Substitutions in a minibinder against an Amycolatopsis STAS domain-containing protein

The target is a STAS domain-containing protein from Amycolatopsis.

Target sequence: MSRPTKGTAVVKANGEVDLGTAPRLWDMLSQRLHGSGTTVIVNLSELEFFGATGVRVLERAQLLAEDRHTLLFVFPGECRSARRMLDLCDREALHVL

Starting minibinder sequence: SPYLDKLNGPVPRVPSSKSKEDLIDTAITIAKTLGIEPRLVLRDGKYFAYARRLSDKRWEVTLYDKNGKVLEKEEFEVN

The two are predicted to dock like this:
């Protein structure tokens, strides 16, 4: 029996995450975080830019995930701005891959 | 040493309300979804899970206790 990926959602962000676009990222994440027992992976690897407002969205999403008993993982991949921002944040705040 | 990497490097800490089985399931899910080799630990440090690729489609998840003793191994397929 292979283990299922059931209950997994991927939120793949494209373009830029800055002050103007951060609300869209929040909307995408919050929609996926209402499912109890779901694992959510935020894929930032193809972003052109990820700024401090994106980190705040992810931290807010992490609090919601904890409230809903959902696992939230953040995947920066090779996006340098995402890696840089995530390296500056508290490692206990986010589950960075 | 894989134990030093798991203790001293950036390793996601899964909430301790999750079981060791959930840790294994989560590692498998990440491997299948992203094609990467995740390293996960329960927040209280009791268990670590590591999924690695053995060959083309064959992968292995290993569960360790806090001292690095292998508790479980399971092969899985990623297509």
């Amino acid at each position: 029996m292979s283990r299922p990926t059931k209950g997994t959602a991927v939120v793949k962000a494209n373009g830029e995450v800055d002050l103007g676009t951060a609300p869209r990222l929040w909307d995408m994440l919050s929609q996926r975080l209402h499912g109890s027992g779901t694992t959510v992976i935020v894929n930032l690897s193809e972003l052109e830019f990820f700024g401090a407002t994106g980190v705040r969205v992810l931290e807010r999403a992490q609090l919601l995930a904890e409230d809903r008993h959902t696992l939230l993982f953040v995947f920066p991949g090779e996006c340098r701005s995402a890696r840089r921002m995530l390296d500056l944040c508290d490692r206990e705040a986010l589950h960075v891959l | 040493s894989p134990y030093l990497d798991k203790l001293n490097g950036p390793v996601p800490r899964v909430p301790s309300s999750k079981s060791k089985e959930d840790l294994i399931d989560t590692a498998i899910t990440i491997a299948k979804t992203l094609g990467i080799e995740p390293r996960l630990v329960l927040r209280d440090g009791k268990y670590f899970a590591y999924a690695r690729r053995l060959s083309d489609k064959r992968w292995e998840v290993t569960l360790y206790d806090k001292n690095g003793k292998v508790l479980e191994k399971e092969e899985f397929e990623v297509n």

All structures and binding outcomes described here are computed predictions rather than measurements.

The first variant, D22->E in helix 2 of the binder, ranks better than the starting design and is carried forward. Neither side chain holds a steady contact with the target. Elsewhere, binder V14 gains packing against target F73, but the contacts do not explain how the longer acidic side chain helps.

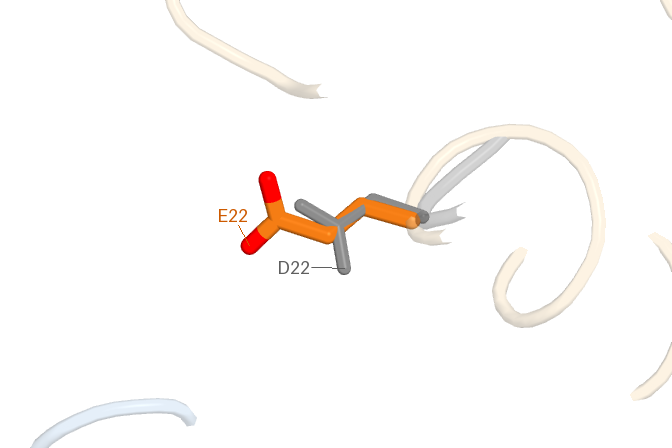
D22->E, with the old side chain gray and the new one orange; target residues, blue in close-ups, are too distant to be drawn here. Here and below, any dashes link polar atoms that lie close in one sampled model; some don't hold up in repeat predictions, and the text doesn't count them.

With V14->A, in a binder loop, predicted binding is much weaker than for the best design so far. Valine rests against target L71 and F73, whereas alanine only grazes target L71 and H95. A methyl group is probably too small to cover this nonpolar patch, and a new contact between binder P10 and target R91 does not compensate. Valine stays.

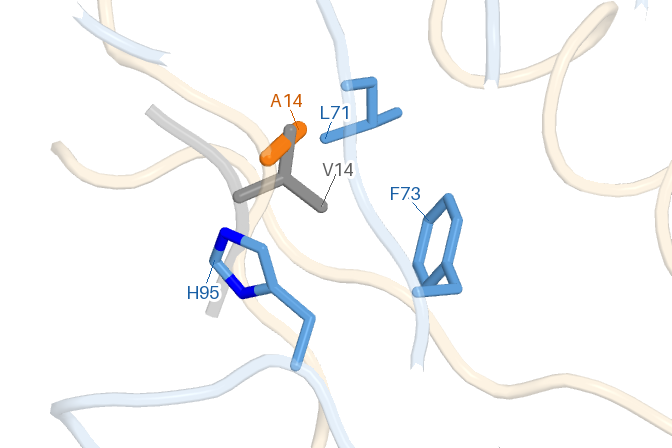
V14->A with target L71, F73 and H95.

Combining P12->L in the loop with L34->F in helix 2 gives a variant that ranks far worse and is discarded. Beforehand, binder P12 lies against target F73 and H95, and binder L34 against target I41 and F75. Afterward, the binder cannot be placed reliably. Either larger side chain could disturb the fit, and their effects cannot be separated.

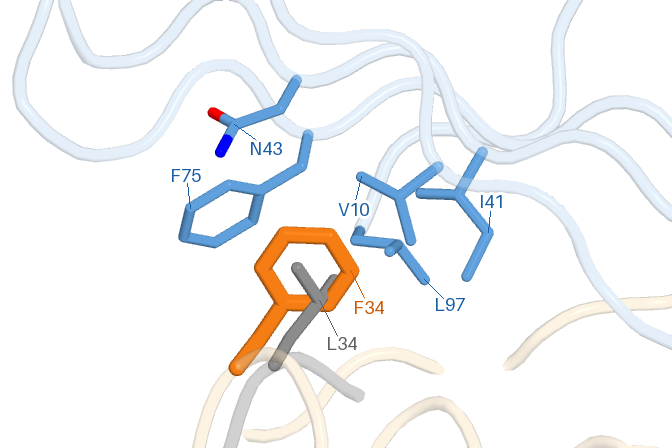
L34->F with target V10, I41, N43, F75 and L97.

The loop substitution V14->I is predicted to be beneficial and joins E22 in the best design so far. Isoleucine keeps valine's packing against target L71 and F73 and also reaches target H95. Its extra carbon appears to fill available space while preserving a branched, nonpolar shape.

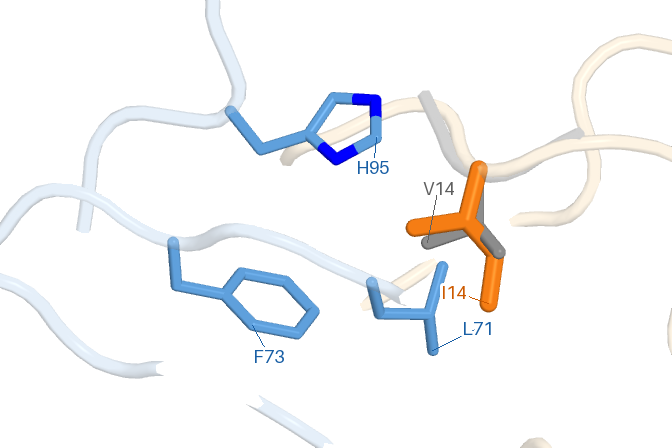
V14->I with target L71, F73 and H95.

At the same position, I14->F comes out far behind in the prediction, so isoleucine is retained. Phenylalanine still meets target L71 and F73 but loses target H95, while binder R43 gains a salt bridge to target E92. Hydrophobicity alone seems insufficient here, and the broad, rigid ring probably fits less well than a compact aliphatic group.

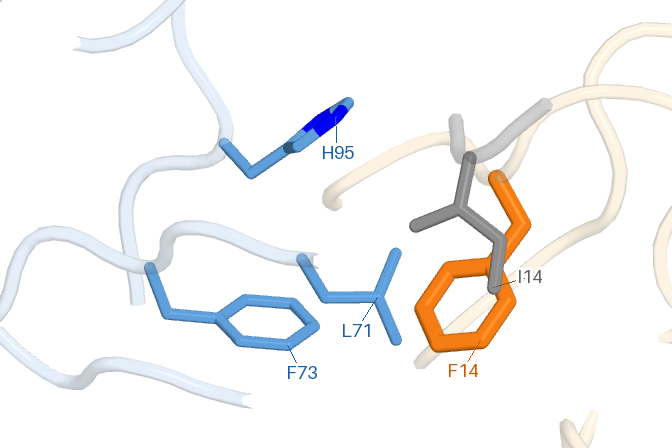
I14->F with target L71, F73 and H95.

In helix 2, K32->N is predicted to be neutral and is not adopted. Although binder K32 hydrogen bonds to the backbone of target R3 in the starting design, it has no persistent partner in the best design so far, and asparagine finds none either. Binder P15 and I28 pick up contacts with target L71 and R3, respectively, without evident benefit.

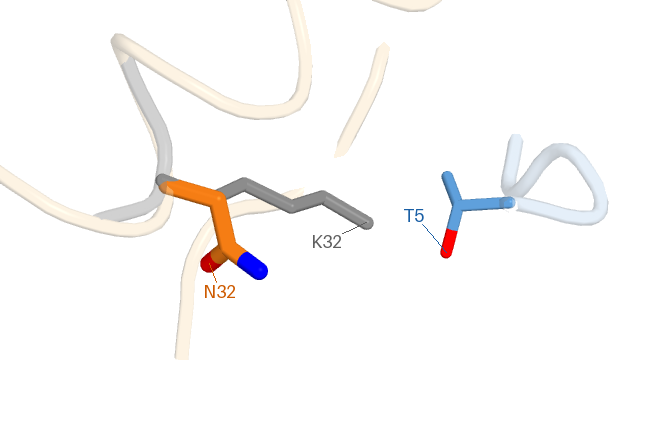
K32->N with target T5.

When I14->E in the loop is paired with E21->K in helix 2, predicted binding is much weaker, and both are dropped. The variant has no dependable modelled placement. Binder E21 has no stable contact beforehand, whereas binder I14 sits against target L71, F73 and H95. Putting a charge on that largely nonpolar surface is a plausible cause, though the pair does not isolate it.

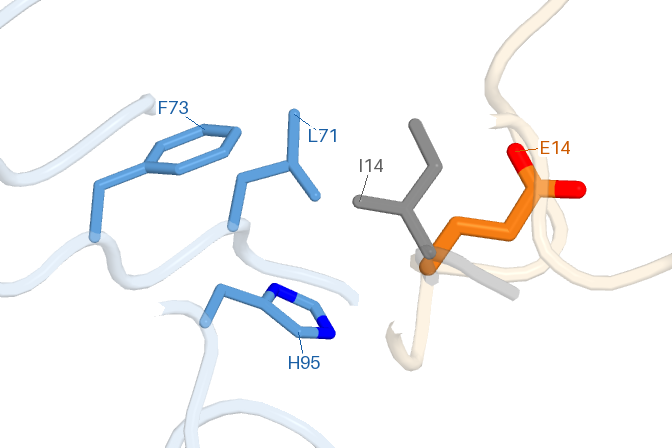
I14->E with target L71, F73 and H95.

The helix 2 variant T29->V ranks about level with the best design so far, which keeps its threonine. Valine preserves the packing against target T8 and adds target T5, and binder P15 contacts target L71. The two side chains are similar in size and branching, which may be why exchanging a hydroxyl for a methyl matters little.

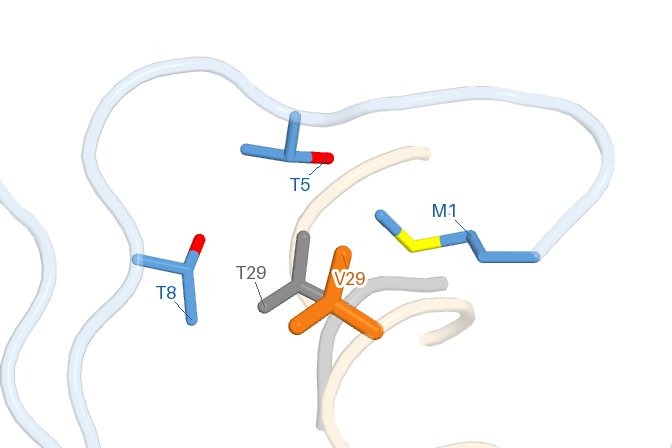
T29->V with target M1, T5 and T8.

Together, E21->S and E22->Y in helix 2 are predicted to be deleterious and are not kept. Binder position 21 has no lasting contact either way. Where glutamate 22 only brushes target K6, tyrosine hydrogen bonds to target T39 and leans on target L71. Binder P15 also gains target L71, but binder I14 loses target H95. That loss, or the removal of negative charge, may outweigh the added contacts.

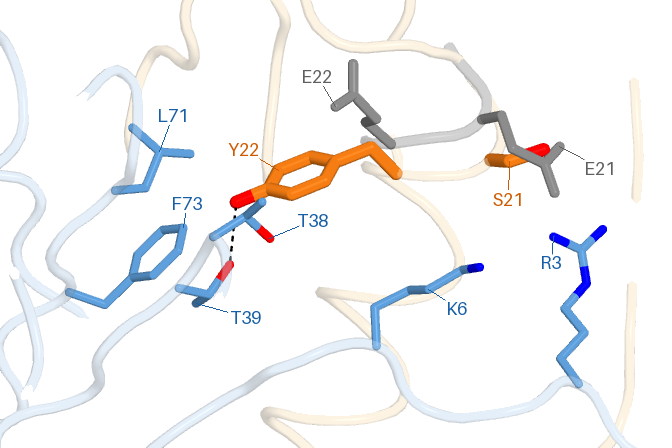
E22->Y and E21->S with target R3, K6, T38, T39, L71 and F73.

On its own, L34->Y in helix 2 ranks far worse, and leucine remains. Leucine nestles against I41 and F75 on the target's strands, while the tyrosine variant yields no trustworthy arrangement of the complex. The site may lack room for an aromatic ring, which would also fit the earlier pair containing L34->F.

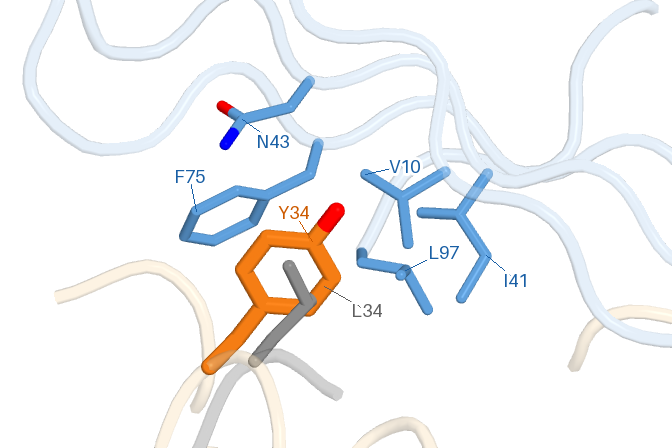
L34->Y with target V10, I41, N43, F75 and L97.

Shortening a helix 2 side chain through I30->V makes predicted binding much weaker, and the substitution is rejected. Isoleucine spans target F73 and L97, but valine reaches only L97. Although the exchange is chemically conservative, the missing carbon appears necessary to pack against the target's aromatic ring.

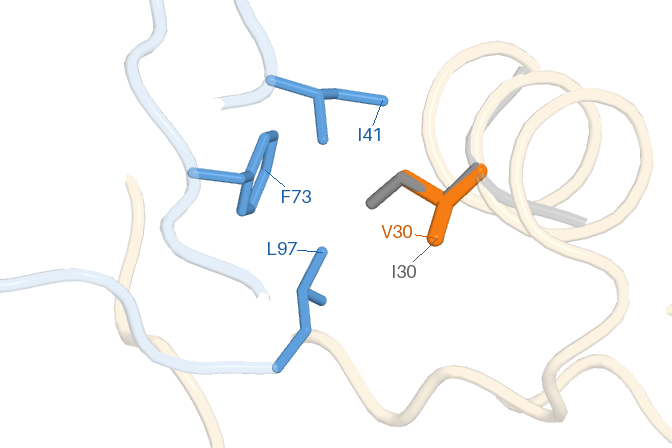
I30->V with target I41, F73 and L97.

Back in the loop, P12->A is predicted to be strongly deleterious, so proline stays. Alanine retains the contact with target F73 but gives up target H95. Binder R43 gains a salt bridge to target E92 and a hydrogen bond to its backbone, without making up the difference. The proline ring probably supplies both packing surface and a restraint on the loop's shape.

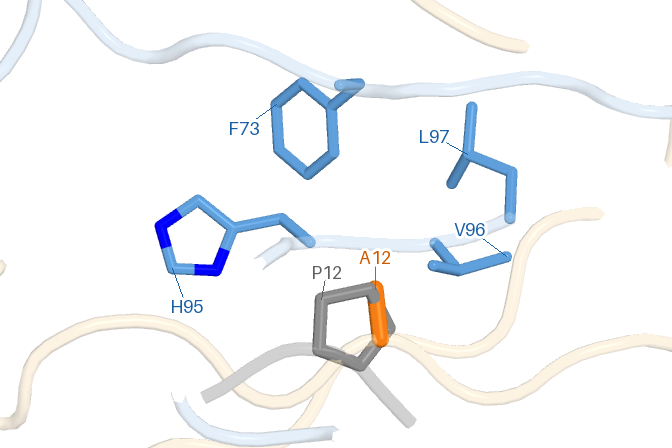
P12->A with target F73, H95, V96 and L97.

With K32->Q in helix 2, predicted binding is essentially unchanged, and lysine is kept. Glutamine makes glancing contact with target R3 where lysine has no steady partner, and binder P15 again meets target L71. Taken with the asparagine variant, this suggests that position 32 contributes little.

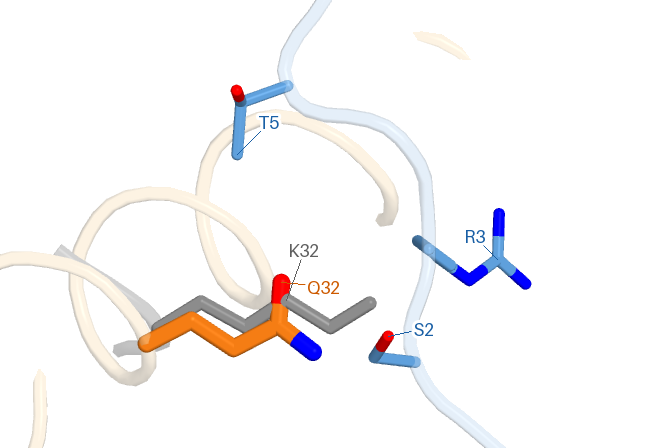
K32->Q with target S2, R3 and T5.

The substitution I36->Y, in the loop after helix 2, comes out far behind in the prediction and is set aside. Tyrosine contacts target F75 and L97 just as isoleucine does, but the backbone hydrogen bond between binder R13 and target H95 disappears. The larger ring may disturb the fit elsewhere even while keeping its own partners.

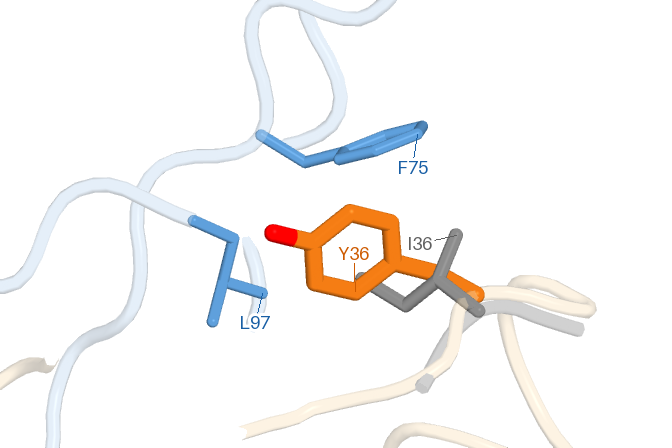
I36->Y with target F75 and L97.

The E21->D variant, in helix 2, ranks about the same as the best design so far and is not carried forward. Neither acidic side chain engages the target consistently, so shortening it while preserving the charge presumably leaves the interface as it is.

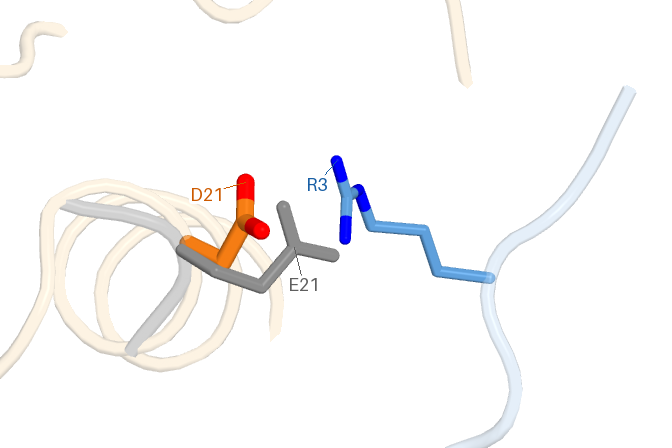
E21->D with target R3.

A variant with K18->L in the loop and T29->S in helix 2 comes out ahead in the prediction and becomes the best design so far. Leucine keeps lysine's packing against target L71 but gives up its hydrogen bond to the backbone of target H69. Serine replaces threonine's packing against target T8 with a hydrogen bond. Meanwhile, binder P15 gains contact with target L71 and binder I14 loses it. A nonpolar neighbor for target L71 and a polar partner for target T8 are both plausible advantages, but neither substitution can be credited alone.

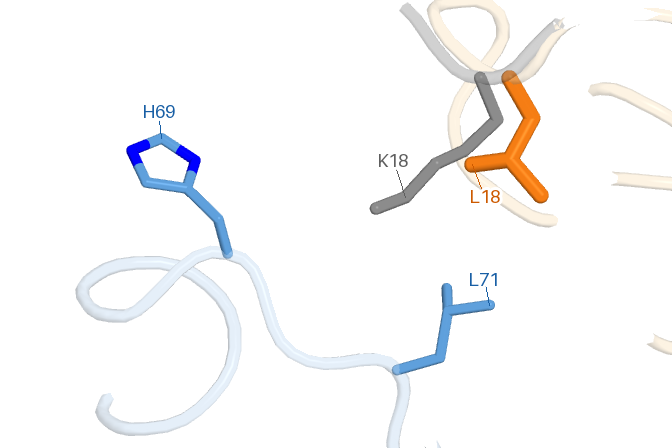
K18->L with target H69 and L71.

In the loop of this design, I14->H ranks far worse and is not retained. Isoleucine packs against target F73 and H95, whereas histidine only skims target Q62 and H95, and the binder shifts on the target. A flat, polar ring seems unable to anchor the loop as the branched hydrocarbon does.

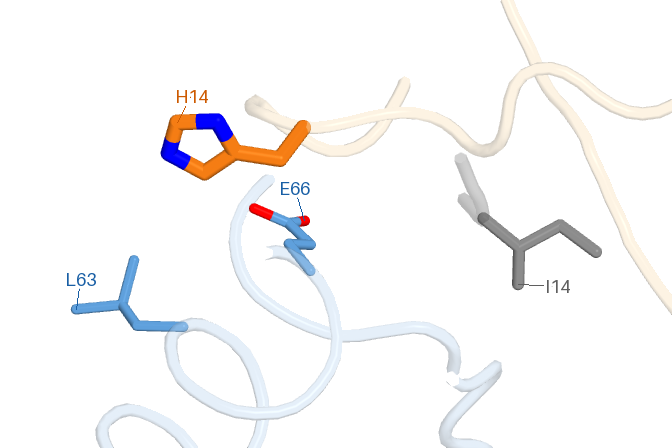
I14->H, with the old binder laid onto the new pose, and target L63 and E66.

The best design overall carries D22->E, V14->I, K18->L and T29->S. It ranks far better than the starting design, and its interface is predicted with confidence.

Final minibinder sequence: SPYLDKLNGPVPRIPSSLSKEELIDTAISIAKTLGIEPRLVLRDGKYFAYARRLSDKRWEVTLYDKNGKVLEKEEFEVN

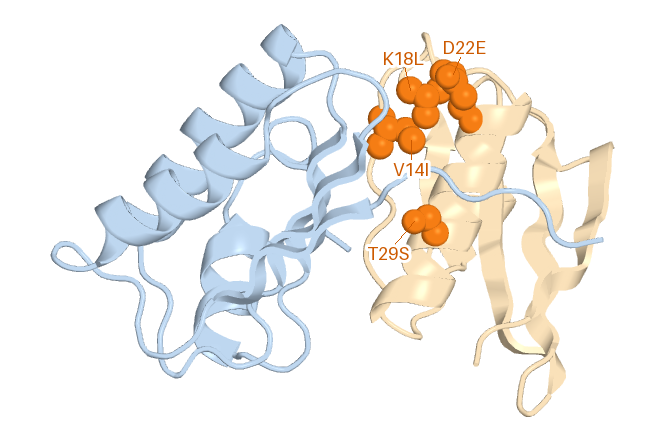
The whole final complex, with the target pale blue, the binder pale orange and the side chains that differ from the start as orange spheres.

The predictions favor a binder that covers the target's I41, L71, F73, F75, H95 and L97 with closely fitted nonpolar side chains. In the binder loop, this means proline at 12 and isoleucine at 14, both against target F73 and H95. In and just after helix 2, it means isoleucine at 30, long enough to reach target F73, and aliphatic residues at 34 and 36 against target F75. Leucine at binder position 18 and serine at 29 are favored as a pair.

Around this core, the final model has salt bridges from binder R13 and R43 to target E92, from binder E22 to target K6, and from binder D25 and E74 to target R3, although their separate contributions are not established. Binder positions 21 and 32 tolerate the polar substitutions tried singly. The predictions disfavor smaller side chains at binder positions 12, 14 and 30, aromatic rings at 14, 34 and 36, and probably polarity or charge at 14. They also give little reward for new peripheral contacts when the central packing is compromised.